# Mutating a minibinder against a bacterial tRNA methyltransferase

The target is a putative bacterial tRNA (cytidine(34)-2'-O)-methyltransferase, possibly one domain of it. Its binding site combines hydrophobic side chains from helices, strands and loops with charged residues and exposed backbone. The 94-residue binder meets it mainly through helix 3, with additional contacts from helices 2 and 4.

Target sequence: MKIILFKPEIPQNTGNIIRTCCVTNSNLSIVTPSSFSFSQRQLKRASLDYLKFEIEKIDDLEKYLENKDNFYFFSSKAKQLYTEVDYNKDSILIFGNETSGLPDVFFKKYSDKFVTIPMKENERCLNLSNSVSIGLYEALRQNNFSF

Starting binder: HRVTLTAEEIEKAKNEVVKYITENGVKSAREFKRLLLEAAGLKQSDFSKADLGIAYINIQFAKIEYESLPKGKREAFLKTAVGELLELFREFLQ

Structure prediction before any mutation:
């Protein structure tokens, strides 16, 4: 699986996501430019091999997606549930930043690729790292947890 | 060998790394890690694998942000970023 974070803003969330990607053998890409702070001193000292974990930079998300066919944007704006779509081992899961989420232009262009995590009475946003974990593990479940 | 890093050593190492990257660029996060260690007079063996791994993630983010900035803003960012990375090394050595 590949996780794409769109212009992430809060280092703690990204740090938690890195850990989740490490333990699931998932790839992480960051869409730039952003107001992202690089202070990641809060990464947990664990047995994880961060020395081997490579993070990809994406300058233009639309261009990156031009030759991809299995990708989904996670947004509270969507009606389609994140469990209603098919994931494969190369699926790309895309999450917006903590304050503004995903630009409306992506919703208009990729409307059939938008999915939501259901919540009680919808008005609450999940923490970014929790949303990533929920989406990633549904994709992994559909692929029999093949790491 | 005493493995420490003073504020004066950080300033000297920072100036060396910023000059090098400004003049030559940096091809990879692994090269950036090597430049930081060499300028500070440090080796990978001076750190636990866990600490060096945490530093490597921070180096990758610094490189990503540096490359995402307009050219006119890169040097100012680089001075701040390299300084903070060297301070992280000092923190791990304590």
């Amino acid at each position: 699986m590949k996780i794409i974070l769109f212009k992430p803003e809060i280092p703690q969330n990204t740090g938690n996501i890195i850990r989740t990607c490490c333990v699931t053998n998932s790839n992480l890409s960051i869409v730039t430019p952003s107001s992202f702070s690089f202070s990641q001193r809060q990464l947990k000292r664990a047995s994880l091999d961060y020395l081997k974990f490579e993070i990809e930079k994406i300058d233009d998300l639309e261009k990156y997606l031009e030759n991809k066919d299995n990708f989904y944007f996670f947004s509270s704006k969507a009606k389609q549930l994140y469990t209603e779509v098919d994931y494969n081992k190369d699926s790309i899961l895309i999450f917006g930043n903590e304050t503004s989420g995903l630009p409306d232009v992506f919703f208009k262009k990729y409307s059939d690729k938008f999915v939501t995590i259901p919540m009680k009475e919808n008005e609450r946003c999940l923490n970014l790292s929790n949303s990533v974990s929920i989406g990633l593990y549904e994709a992994l479940r559909q692929n029999n947890f093949s790491f | 060998h005493r493995v420490t890093l003073t504020a004066e050593e950080i300033e000297k190492a920072k100036n060396e790394v910023v000059k090098y990257i400004t003049e030559n660029g940096v091809k990879s996060a692994r090269e950036f890690k090597r430049l930081l260690l060499e300028a500070a007079g440090l080796k990978q063996s001076d750190f636990s694998k866990a600490d060096l791994g945490i530093a490597y993630i921070n180096i990758q983010f610094a490189k990503i942000e540096y490359e995402s900035l307009p050219k006119g803003k890169r040097e100012a960012f680089l001075k701040t970023a390299v300084g903070e990375l060297l301070e992280l090394f000092r923190e791990f050595l304590q």

All structures and binding outcomes here are computational predictions, and none has been measured. Each step mutates the current lead, initially the starting binder.

## 1. Glu38 to Asn

Binder Glu38, in helix 2, has no stable contact with the target. Changing it to Asn is predicted to be harmless but no help. Asn makes no lasting contact either, which probably explains why the charge is dispensable. The lead is unchanged.

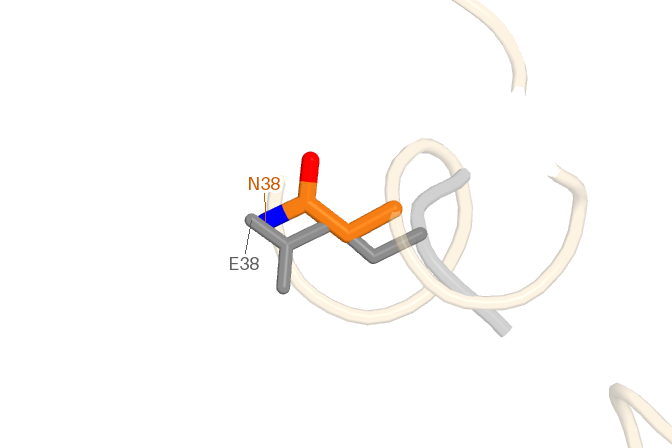
Glu38 to Asn, with no target residue near enough to draw; close-ups show the old side chain in gray, the new in orange and target residues in blue. Throughout, dashed lines are the polar contacts of just the one model drawn; some don't hold up in repeat predictions, and the text doesn't count them.

## 2. Leu88 to Asp

In helix 4, binder Leu88 rests against target Arg41. The Asp variant ranks level with the current lead and is not kept. Despite its opposite charge, Asp forms no stable pair with Arg41, and the lost packing appears to matter little.

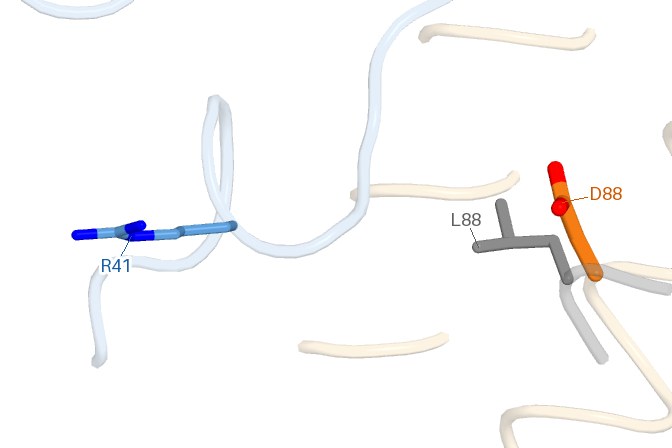
Leu88 to Asp, shown with target Arg41.

## 3. Glu84 to Lys

Binder Glu84, also in helix 4, touches target Phe38 and hydrogen-bonds to Arg41 through its own backbone. With Lys, predicted binding is about the same, so the lead stands. Lys has no persistent partner, and the salt bridge from binder Asp51 to target Arg45 also disappears, suggesting that these contacts are secondary.

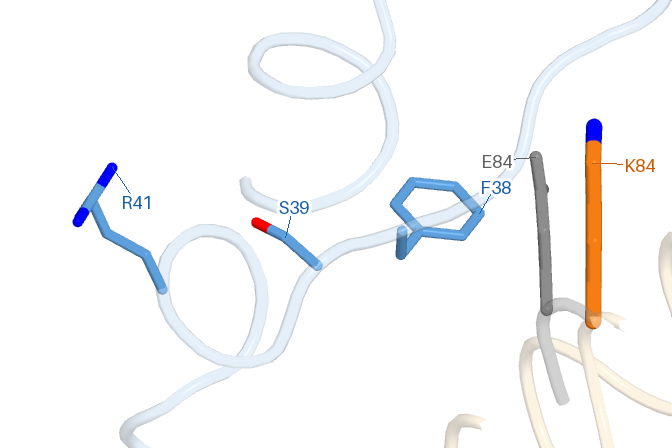
Glu84 to Lys, shown with target Phe38, Ser39 and Arg41.

## 4. Ser68 to Phe

Binder Ser68, in helix 3, lies against target loop residues Thr32 and Pro33. The Phe variant ranks worse and is dropped. The ring reaches the same partners while contacts shift at the other end of the helix, so its bulk may alter how the helix sits.

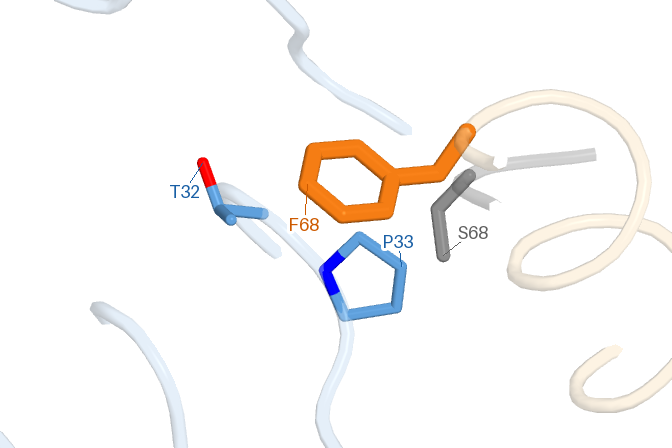
Ser68 to Phe, shown with target Thr32 and Pro33.

## 5. Phe61 to Tyr

Binder Phe61, midway along helix 3, sits among target Thr14, Ile18, Ile30, Phe36, Phe38 and Ile55. Tyr is predicted to diminish binding sharply and is rejected. It retains only Phe36 as a partner. The added hydroxyl probably makes the ring too long or too polar for this largely hydrophobic pocket.

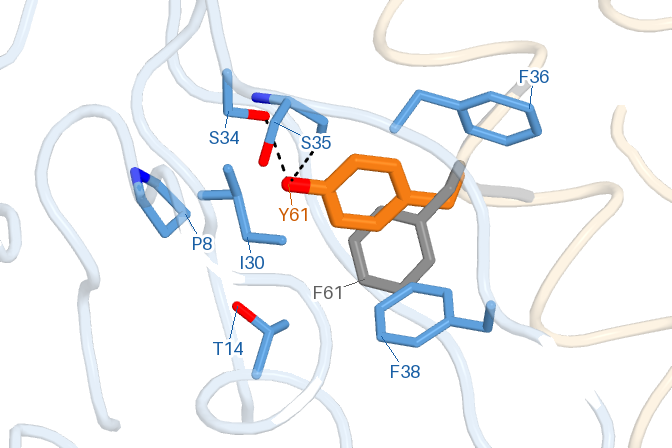
Phe61 to Tyr, with target residues including Thr14, Ile30, Phe36 and Phe38.

## 6. Arg30 to Lys

From helix 2, binder Arg30 forms a salt bridge with target Glu54 and a hydrogen bond to the Leu51 backbone. Lys leaves the ranking essentially unchanged and is not adopted. The shorter side chain only grazes Glu54, which suggests that arginine's polar links are not essential.

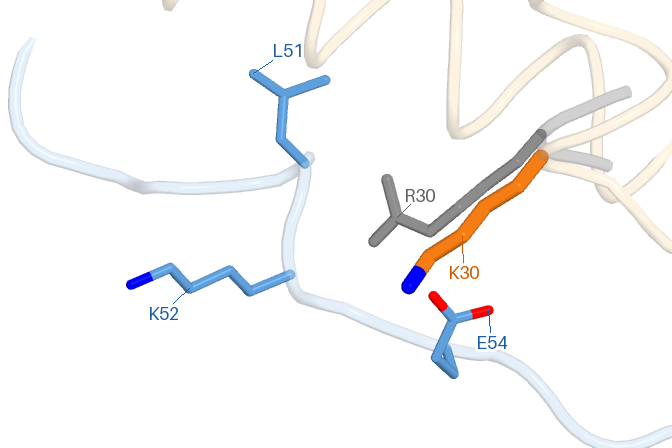
Arg30 to Lys, shown with target Leu51, Lys52 and Glu54.

## 7. Ile57 to Phe

Binder Ile57, in helix 3, nestles among target Ile18, Leu43, Tyr50, Phe53 and Ile55. With Phe, predicted binding is much weaker, and Ile stays. The ring reaches Pro11, Thr14 and Phe36 but leaves Phe53 and Ile55, while binder Arg30 and Leu52 lose their hold on target Leu51. The larger side chain likely displaces the surrounding interface.

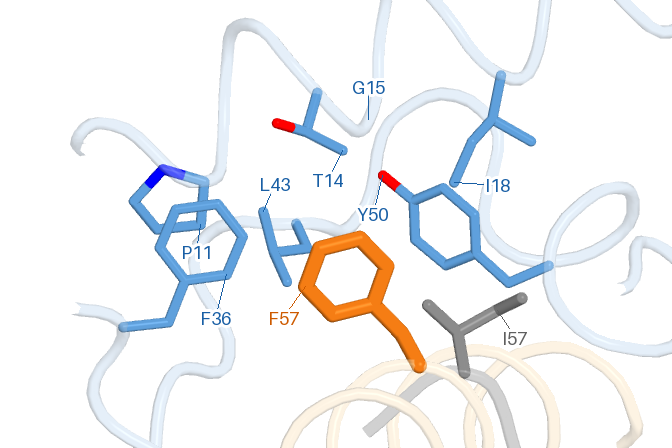
Ile57 to Phe, with target residues including Pro11, Thr14, Ile18, Phe36, Leu43 and Tyr50.

## 8. Ile64 to Gln

Further along helix 3, binder Ile64 leans on target Ile55 and Lys57. The Gln variant scores far below the current lead and is discarded. Its placement is too uncertain to assign contacts, but a polar amide plausibly makes a poor cover for target Ile55.

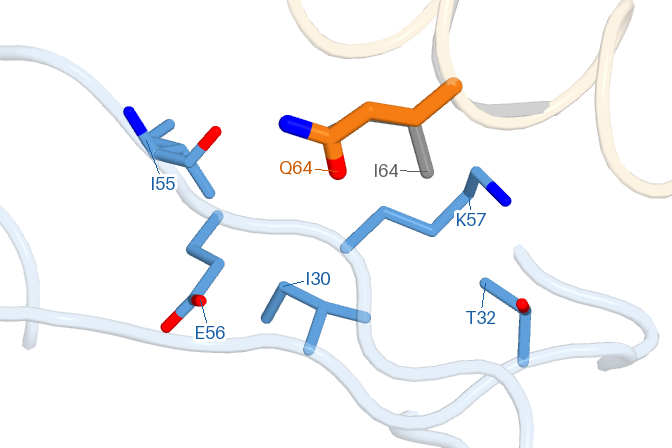
Ile64 to Gln, overlaid on the earlier design's pose, with target residues including Ile55 and Lys57.

## 9. Gln60 to Phe

Binder Gln60, in helix 3, hydrogen-bonds to the backbone of target Phe53 and Ile55. Phe is predicted to be very harmful and is not kept. No reliable binding arrangement emerges. The ring cannot replace those hydrogen bonds, although its bulk could also be responsible.

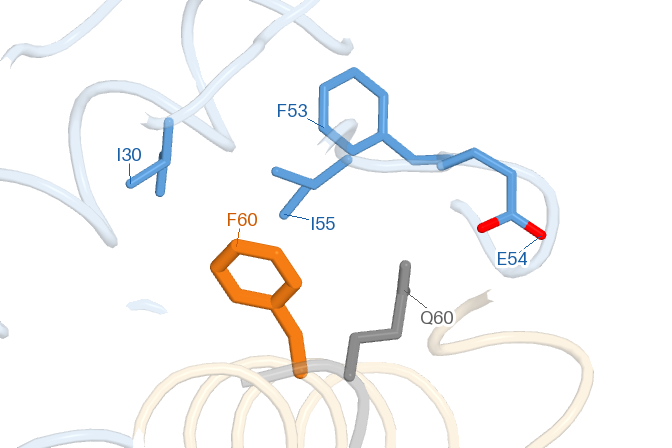
Gln60 to Phe, shown with target Ile30, Phe53, Glu54 and Ile55.

## 10. Gln60 to Met

This mutation replaces the same backbone-bonding binder Gln60 with flexible, nonpolar Met. The variant ranks far worse, so Gln remains. Again the complex cannot be placed with confidence. Because Met is close to Gln in size, the two results together point to the missing amide more than to crowding.

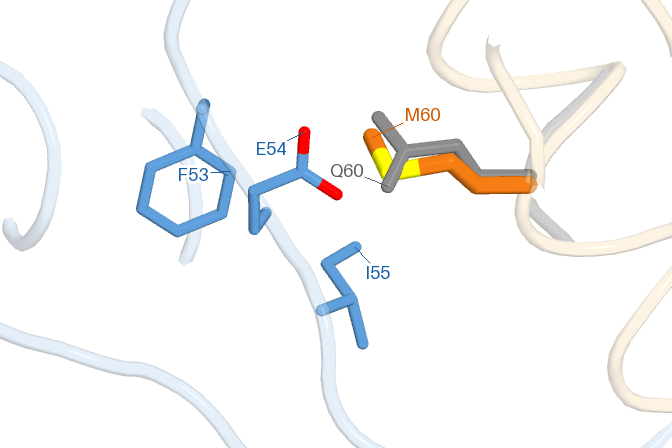
Gln60 to Met, shown with target Phe53, Glu54 and Ile55.

## 11. Glu65 to Gln

Binder Glu65, in helix 3, only brushes target Phe36 and Phe38. Gln is predicted to be neutral, and the lead is retained. It skims Ser34, Phe36 and Ser37, so the charge seems unimportant beside this loop.

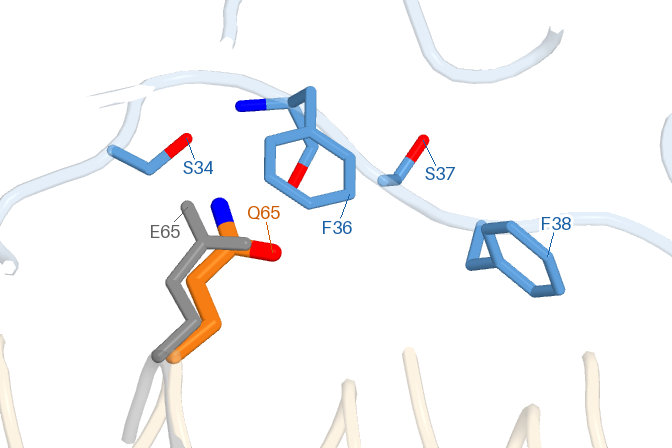
Glu65 to Gln, shown with target Ser34, Phe36, Ser37 and Phe38.

## 12. Leu88 to Thr

Binder Leu88, which lies against target Arg41, now becomes the smaller Thr. The variant scores alongside the current lead and is set aside. Thr makes no lasting contact, and helix 3 exchanges some partners. As with Asp, the packing at position 88 appears expendable.

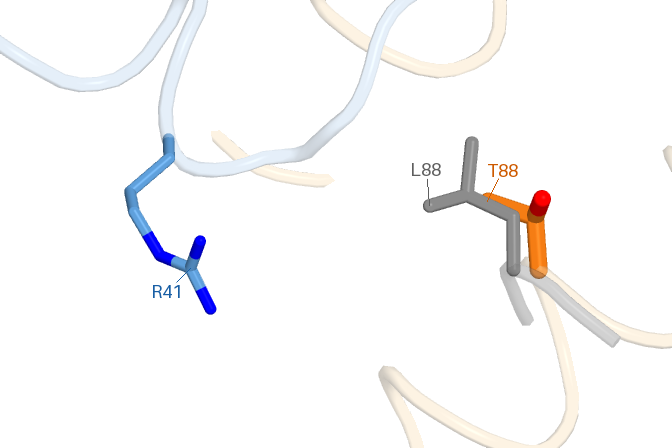
Leu88 to Thr, shown with target Arg41.

## 13. Gly53 to Asn

Binder Gly53, in helix 3, makes only glancing contact with target Tyr50 and Leu51. Introducing Asn greatly weakens predicted binding, so Gly is kept. Asn presses against Tyr50, while binder Arg30, Leu52 and Tyr56 lose their contacts with target Leu51. Glycine's lack of a side chain probably lets the surfaces approach closely.

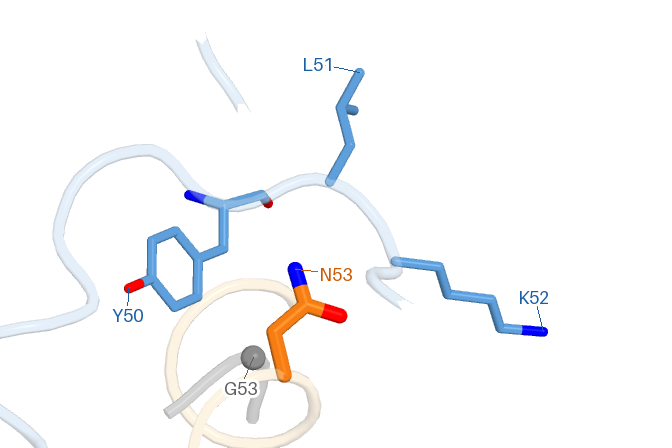
Gly53 to Asn, shown with target Tyr50, Leu51 and Lys52.

## 14. Lys49 to Arg

Near the start of helix 3, binder Lys49 rests on target Leu51. The Arg variant ranks better and becomes the current lead. Arg keeps that contact and adds a salt bridge to target Asp49. Its longer reach and broad charged group likely favor this pairing, despite the nearby positive charge of target Lys52. Other contacts shift too and may contribute.

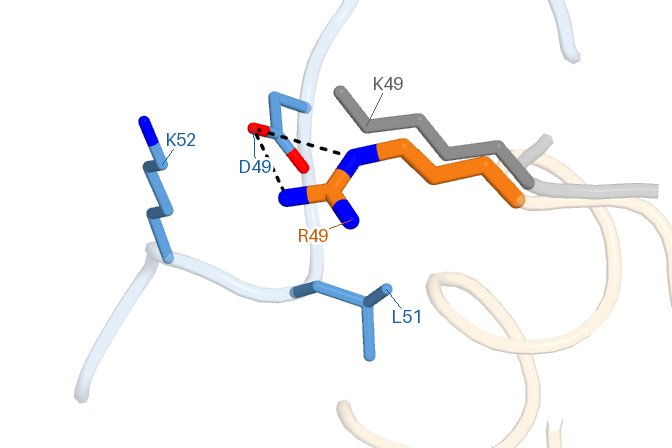
Lys49 to Arg, shown with target Asp49, Leu51 and Lys52.

## 15. Glu65 to Asn

In the lead carrying Arg49, binder Glu65 hydrogen-bonds to the target Ser34 backbone and touches Ser35. Asn makes little difference to predicted binding and is not carried forward. It bonds to the backbone of Ser34 and Phe36, so this loop appears to accept several polar partners without clear preference.

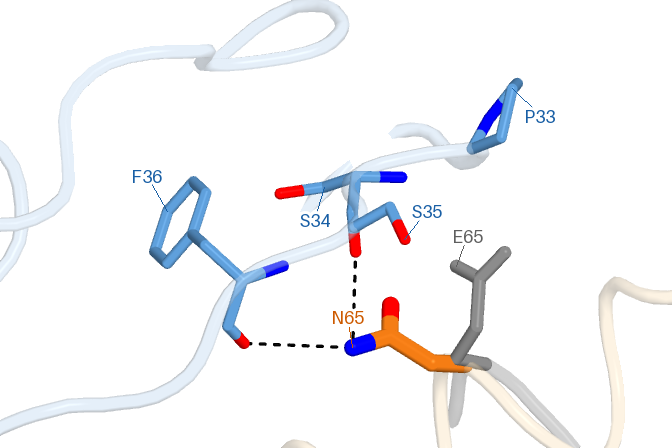
Glu65 to Asn, shown with target Pro33, Ser34, Ser35 and Phe36.

## 16. Phe61 to Leu

In the current lead, binder Phe61 contacts target Ile30, Phe36, Phe38 and Ile55. Leu is predicted to boost binding and is adopted. It touches Gln40 and Ile55, and binder Glu91 regains a salt bridge with target Arg41. The reduced packing does not by itself explain the gain. Given the Tyr result, a smaller nonpolar side chain may simply fit more easily.

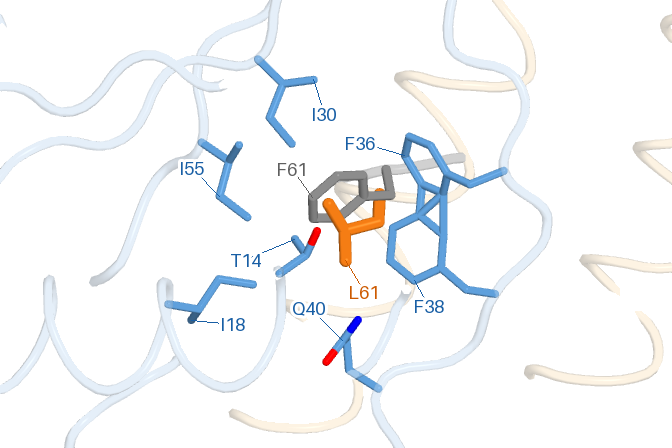
Phe61 to Leu, with target residues including Ile30, Phe36, Phe38, Gln40 and Ile55.

## The resulting design

The best design carries Lys49 to Arg and Phe61 to Leu. It ranks better than the starting binder, and its interface is predicted with confidence.

Final binder: HRVTLTAEEIEKAKNEVVKYITENGVKSAREFKRLLLEAAGLKQSDFSRADLGIAYINIQLAKIEYESLPKGKREAFLKTAVGELLELFREFLQ

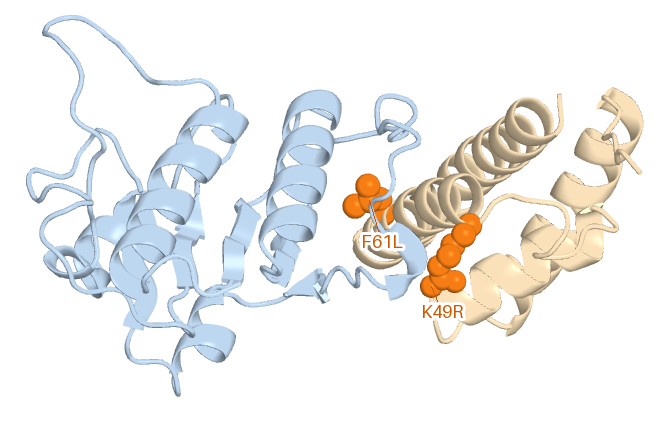
The whole final complex, with the target in pale blue, the binder in pale orange and the mutated side chains as orange spheres.

## What the target wants

The predictions favor a closely fitted helix 3 with moderately sized hydrophobic side chains: binder Ile57 among target Ile18, Leu43, Tyr50, Phe53 and Ile55, and binder Leu61 and Ile64 against target Ile55. They also favor an amide at binder position 60 to bond with the target backbone, Gly at 53, a small residue at 68, and Arg at 49 to reach target Asp49.

Binder positions 30, 38, 65, 84 and 88 tolerate the substitutions tried but gain nothing from them. The changes predicted to weaken binding, and so to be avoided, are added bulk at 53, 57 or 68, polar groups at 61 or 64, and nonpolar replacements for Gln60.